Designing a minibinder for an Aha1-like domain

The target is a protein containing a domain like the C-terminal domain of activator of Hsp90 ATPase homologue 1/2 (Aha1).

Target sequence: MKRTDPPIIISTIINASQEAVWQAITDPDQMRAWYFEDIPDFKAEVGFETGFDVAVEDRVFPHKWRITEADPPCRITCEWRYENYAGCGYVTFELAGVEAKTRVHLINTITEDFPGDIPEFKRESCIGGWEYFIRQRLKGFLENPE

The starting design is a helical minibinder of 69 residues: RRNAYRALERIAKKGLSLNQLRFAMIEGGEEAQERILDVAERRLEEGVSPKEIIRELFEIAREARRRRQ

The site on the target includes a helix bearing Tyr132, Phe133, Gln136 and Arg137, a strand bearing Val54 and Val56, and loops with the acidic Glu37, Asp38, Glu57 and Glu146. Every structure and binding outcome here is computed rather than measured. Each step mutates the current lead, the best binder design so far, which at first is the starting design.

The binder's Phe23, in helix 2, packs on target Val54 and Val56. Following Phe23Met, how does binding compare with the current lead?

Prediction: It binds worse, and no reliable pose emerges. Flexible methionine probably covers the two valines less well than a broad, rigid ring.

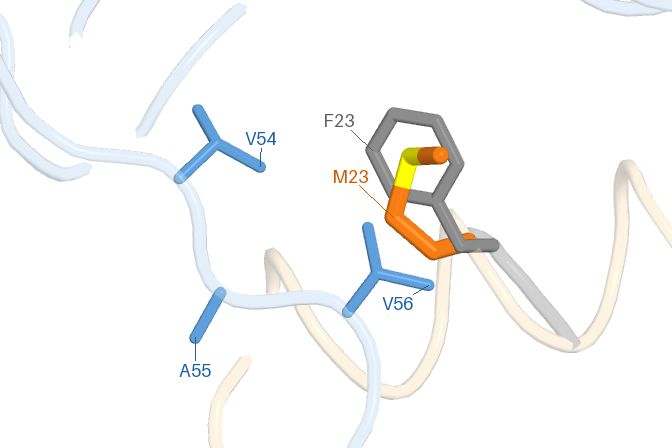
Phe23Met near target Val54, Ala55 and Val56, with the old side chain gray, the new one orange and target residues blue. Only one of the repeated predictions is pictured each time, with dashes for its possible hydrogen bonds; the text goes by what most predictions agree on, which may be fewer bonds.

The binder's Val39, in helix 3, has no steady target contact. Does the Val39His variant bind more tightly?

Prediction: No, binding is essentially unchanged. Histidine makes no steady contact either, which may explain the tie, although backbone hydrogen bonds from binder Leu18 and Asn19 to target Glu37 drop out. The mutation is not kept.

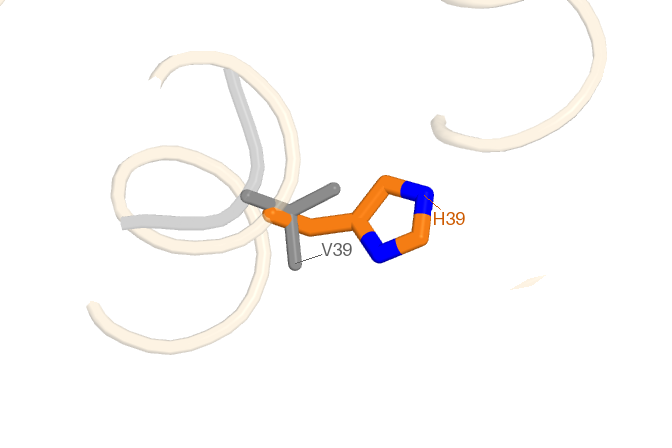
Val39His, with no target residue close enough to draw.

The binder's loop residue Ser17 only grazes target Glu37. Is the design a worse binder after Ser17Gln?

Prediction: Yes, far worse, and its placement becomes uncertain. So slight a contact does not explain the loss.

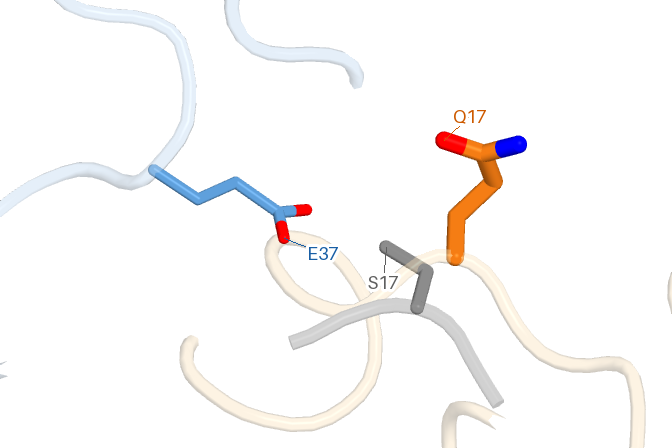
Ser17Gln beside target Glu37.

Should I prioritize Phe23Val, which replaces the binder's ring against target Val54 and Val56?

Prediction: No; binding falls sharply, with no dependable pose. Valine is smaller than methionine and fares worse, suggesting that this patch needs reach as well as hydrophobicity.

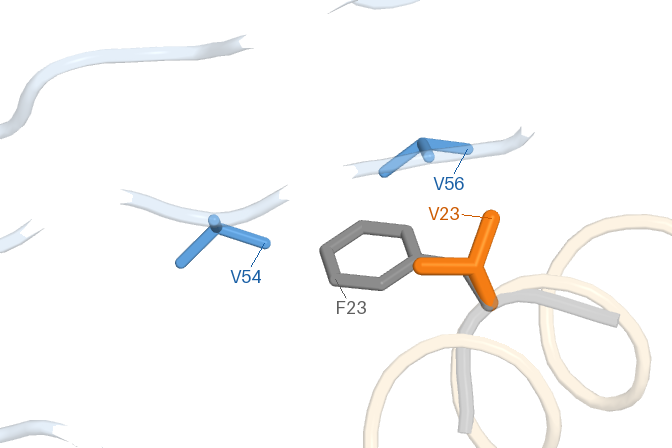
Phe23Val laid onto the earlier design's pose, with target Val54 and Val56.

The binder's Asn19, in helix 2, hydrogen-bonds to target Asp38 and, through its backbone, to Glu37, while packing on Glu37 and Val54. Would ordering Asn19Thr give me a better binder?

Prediction: No, a worse one, whose position is unclear. Threonine is polar too, but its shorter, branched side chain may miss Asp38.

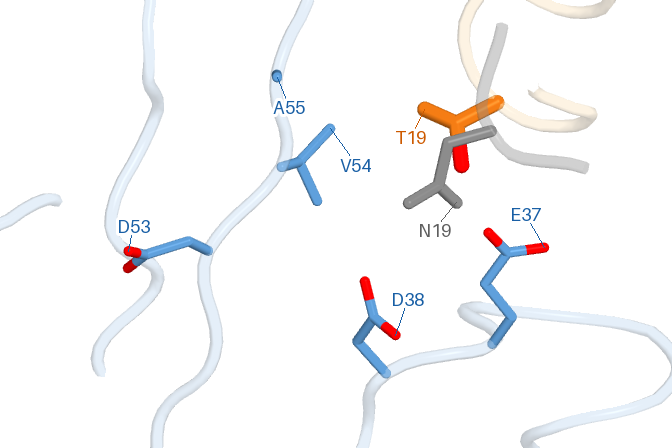
Asn19Thr among target Glu37, Asp38, Asp53, Val54 and Ala55.

The binder's Gln33, in helix 3, hydrogen-bonds to target Gln136. What happens to binding in the Gln33Trp variant?

Prediction: It likely goes down steeply, and the complex is poorly defined. A bulky ring may be unable to reproduce the pairing of two amides.

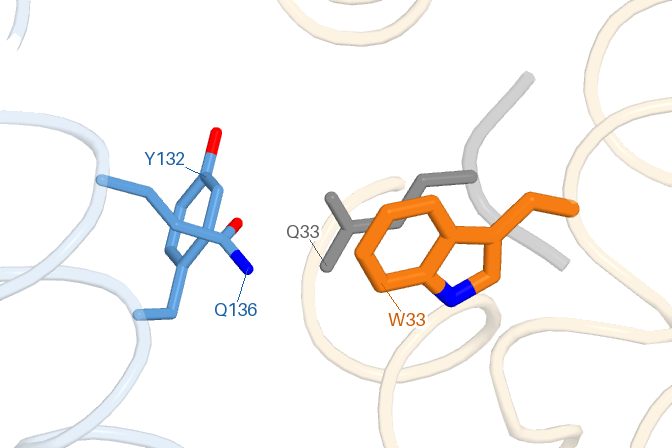
Gln33Trp near target Tyr132 and Gln136.

The binder's Phe58, in helix 4, packs on target Val56 and Glu57. Following Phe58Ala, how does binding compare?

Prediction: It binds far worse, without a trustworthy pose. A methyl group presumably leaves bare the surface that the ring covers.

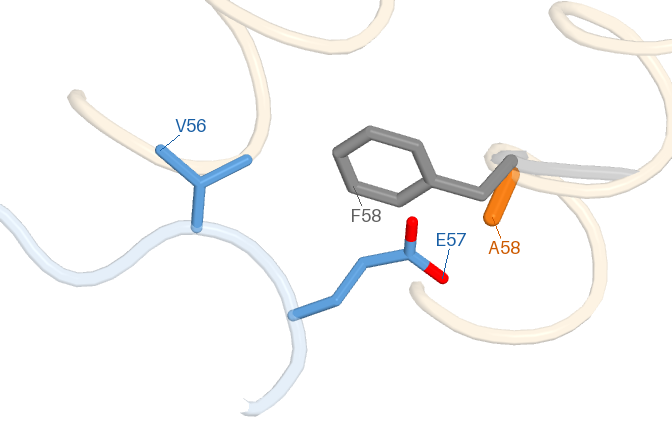
Phe58Ala laid onto the earlier design's pose, with target Val56 and Glu57.

The binder's Gln20, in helix 2, packs on target Val56 and hydrogen-bonds to the backbone of Glu57. Does the Gln20Ile variant bind more tightly?

Prediction: No; binding is much weaker, and the docking is doubtful. Isoleucine's side chain cannot hydrogen-bond, which is probably the cost.

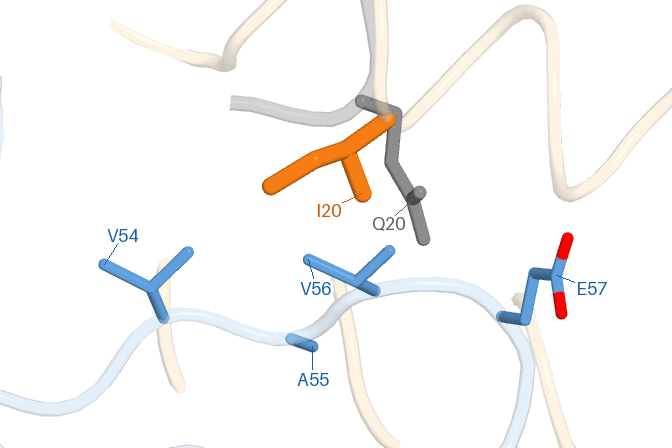
Gln20Ile beside target Val54, Ala55, Val56 and Glu57.

The binder's Met25, in helix 2, lies against target Tyr132. Is the design a worse binder after Met25Leu?

Prediction: Yes, much worse, with no clear placement. Both residues are hydrophobic, so shape may matter: unbranched methionine can drape over a ring in ways leucine cannot.

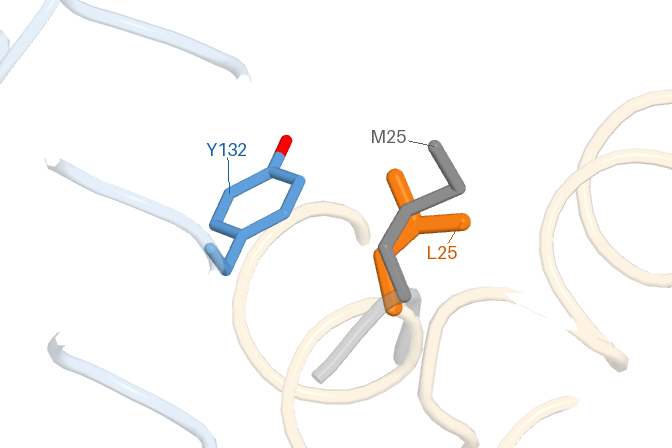
Met25Leu beside target Tyr132.

Should I prioritize Ser17Asn, at the binder loop position that brushes target Glu37?

Prediction: No; binding falls a long way, and the pose is unreliable. As with glutamine, the contacts give no explanation, though this spot just before helix 2 may have room only for a small residue.

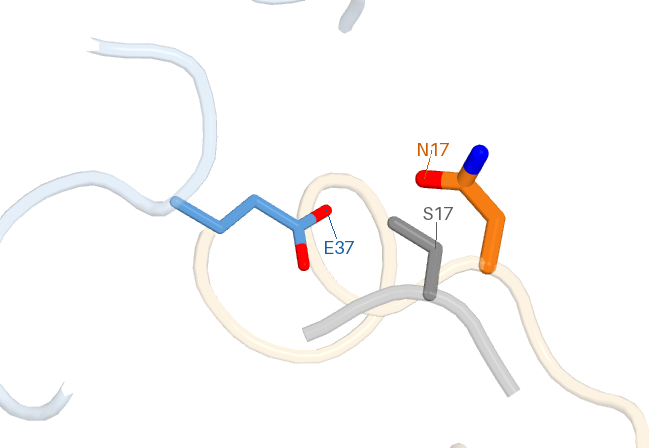
Ser17Asn beside target Glu37.

Would ordering Gln33Tyr, which changes the binder's hydrogen-bond partner for target Gln136, give me a better binder?

Prediction: No, a worse one, again without a settled pose. The loss is smaller than with tryptophan, but both results suggest that a slim amide fits better than a ring.

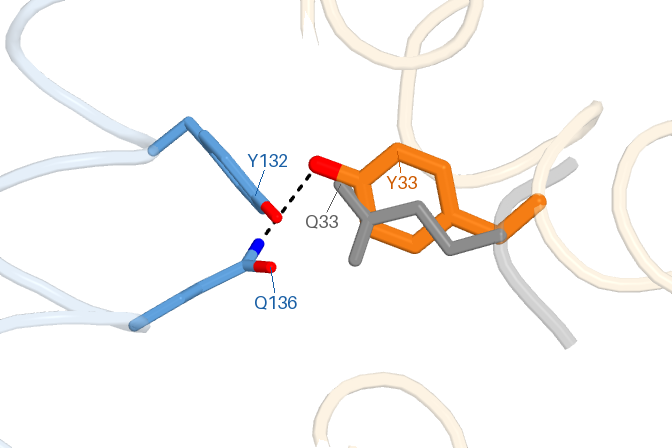
Gln33Tyr near target Tyr132 and Gln136.

The binder's Glu9, in helix 1, sits close to the similarly charged target Glu146. What happens to binding in the Glu9Leu variant?

Prediction: It likely drops sharply, and no convincing complex forms. Removing a repulsion is apparently not enough; leucine may be ill suited to such charged surroundings.

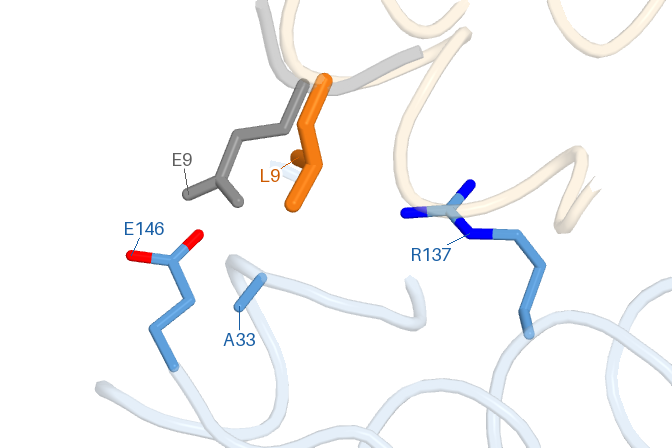
Glu9Leu near target Ala33, Arg137 and Glu146.

The binder's Leu18, in helix 2, packs on target Glu37 and makes a backbone hydrogen bond to it. Following Leu18Arg, how does binding compare?

Prediction: It binds far worse, with an uncertain pose. Arginine could in principle pair with Glu37, but it may be too long here and brings positive charge near target Arg137.

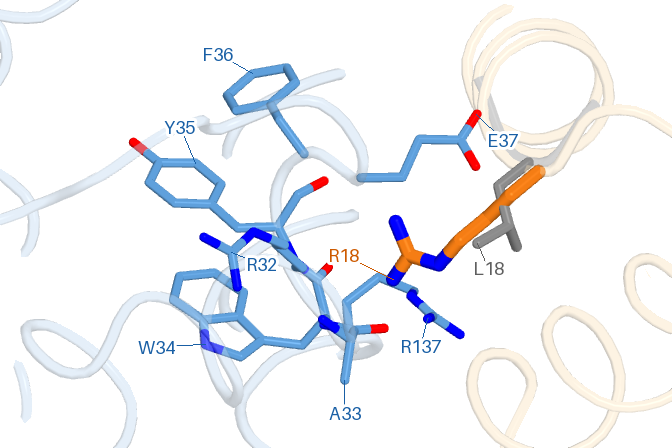
Leu18Arg laid onto the earlier design's pose, with target residues including Ala33, Glu37 and Arg137.

Does Gln20Val, which changes the binder residue touching target Val56 and the Glu57 backbone, give tighter binding?

Prediction: No; binding is far weaker, and the binder cannot be placed reliably. Like isoleucine, valine lacks the amide and branches near the backbone, and either feature could be responsible.

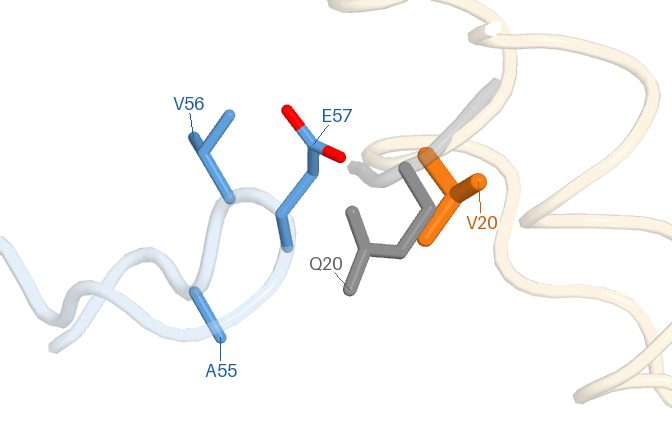
Gln20Val laid onto the earlier design's pose, with target Ala55, Val56 and Glu57.

Is the design a worse binder after Leu18Tyr, which swaps the leucine resting on target Glu37?

Prediction: Yes, far worse, with no credible pose. Tyrosine and arginine are both larger and more polar than leucine, so crowding is a plausible shared cause.

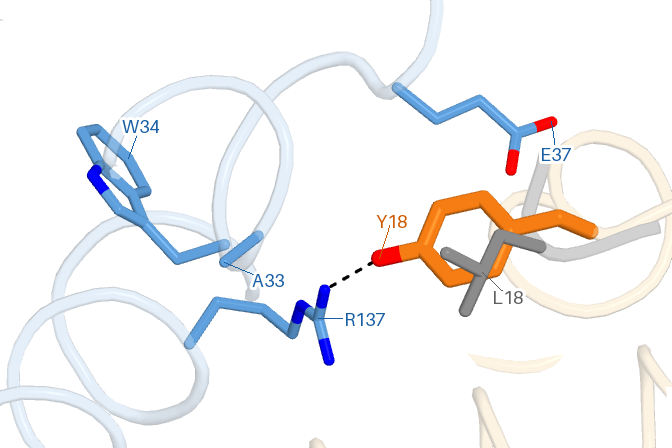
Leu18Tyr near target Ala33, Trp34, Glu37 and Arg137.

The binder's Arg22, in helix 2, hydrogen-bonds to the backbone of target Ala33 and Tyr35, packs on Trp34 and Tyr132, and lies near the positive Arg137. Should I prioritize Arg22Ala?

Prediction: Yes; binding rises greatly, and this variant becomes the current lead. Ala22 packs on target Phe133. Arginine's contacts disappear, as does the packing of binder Tyr5 on Arg137 and Leu18 on Glu37. Relief from repulsion, and from fitting a long charged group among aromatic rings, probably outweighs those losses.

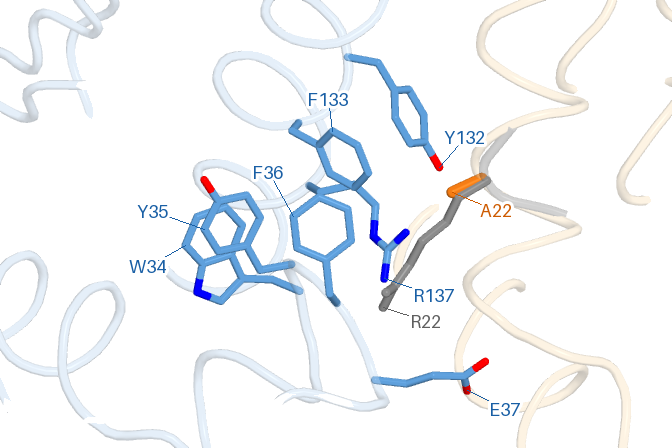
Arg22Ala among target residues including Trp34, Tyr35, Tyr132, Phe133 and Arg137.

With Ala22 in place, would ordering Glu9Asn, which replaces the binder's acid near target Glu146, give me a better binder?

Prediction: Yes, a better one, and it becomes the current lead. Asn9 hydrogen-bonds to target Arg137, and binder Tyr5 and Leu18 regain their packing on Arg137 and Glu37. Asparagine likely helps by shedding the charge while staying polar, unlike leucine, although leucine was tried with Arg22 still present.

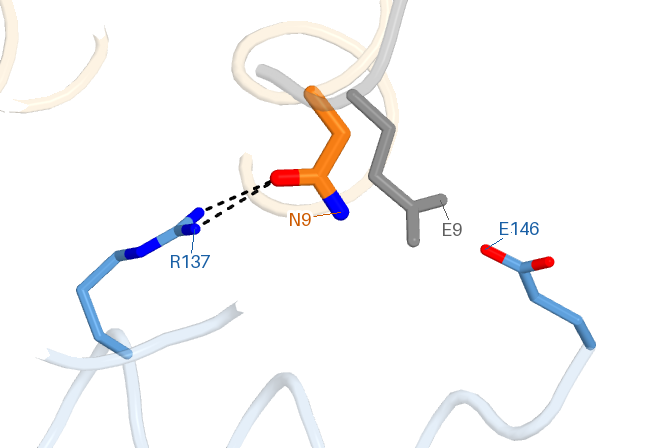
Glu9Asn near target Arg137 and Glu146.

In the current lead, Leu18 packs on target Glu37 and hydrogen-bonds to it through the backbone. What happens to binding in the Leu18Ile variant?

Prediction: It likely stays put, so leucine is retained. Ile18 keeps the backbone bond but not the packing. Binder Asn19 trades target Asp38 and Val54 for Phe36 and the backbones of Tyr35 and Glu37, while binder Gln33 loses its bond to Gln136. These changes may cancel, with isoleucine tolerated because it matches leucine in size.

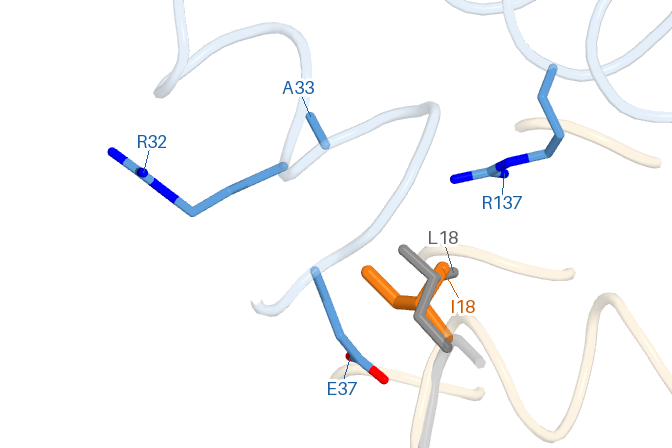
Leu18Ile near target Arg32, Ala33, Glu37 and Arg137.

The best design overall is Glu9Asn/Arg22Ala, which has a confidently modelled interface and is predicted to bind far better than the starting design.

Final sequence: RRNAYRALNRIAKKGLSLNQLAFAMIEGGEEAQERILDVAERRLEEGVSPKEIIRELFEIAREARRRRQ

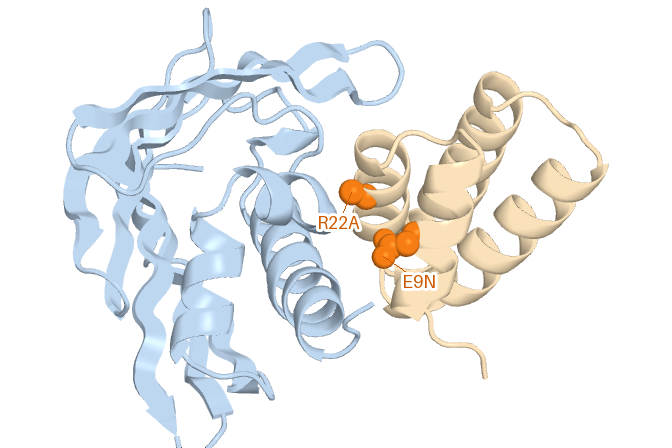
The final complex, with the target pale blue, the binder pale orange and side chains that differ from the start as orange spheres.

The predictions favor an interface centered on binder helix 2. Against target Tyr132 and Phe133, they favor small Ala22, flanked by Met25 on Tyr132 and the unvaried Ile26 on both rings. The target's Val54 and Val56 patch suits the aromatic rings of binder Phe23 and Phe58. Binder position 18 suits a medium-sized aliphatic residue, with its backbone bonded to target Glu37.

Around that core, the predictions favor neutral polar binder residues: Asn9 for target Arg137, Ser17 for Glu37, Asn19 for Asp38, Gln20 for the Ala55 and Glu57 backbone, and Gln33 for Gln136. Binder Tyr5 packing on target Arg137 and Phe141, and the salt bridge from binder Arg62 to target Glu57, also contribute contacts but are untested. The predictions disfavor like charges near target Arg137 and Glu146, smaller replacements for the binder's two interface phenylalanines, extra bulk at 17, 18 or 33, and branched side chains at 19, 20 or 25. Even without its charge, a hydrophobic residue at 9 is expected to bind poorly, at least alongside Arg22.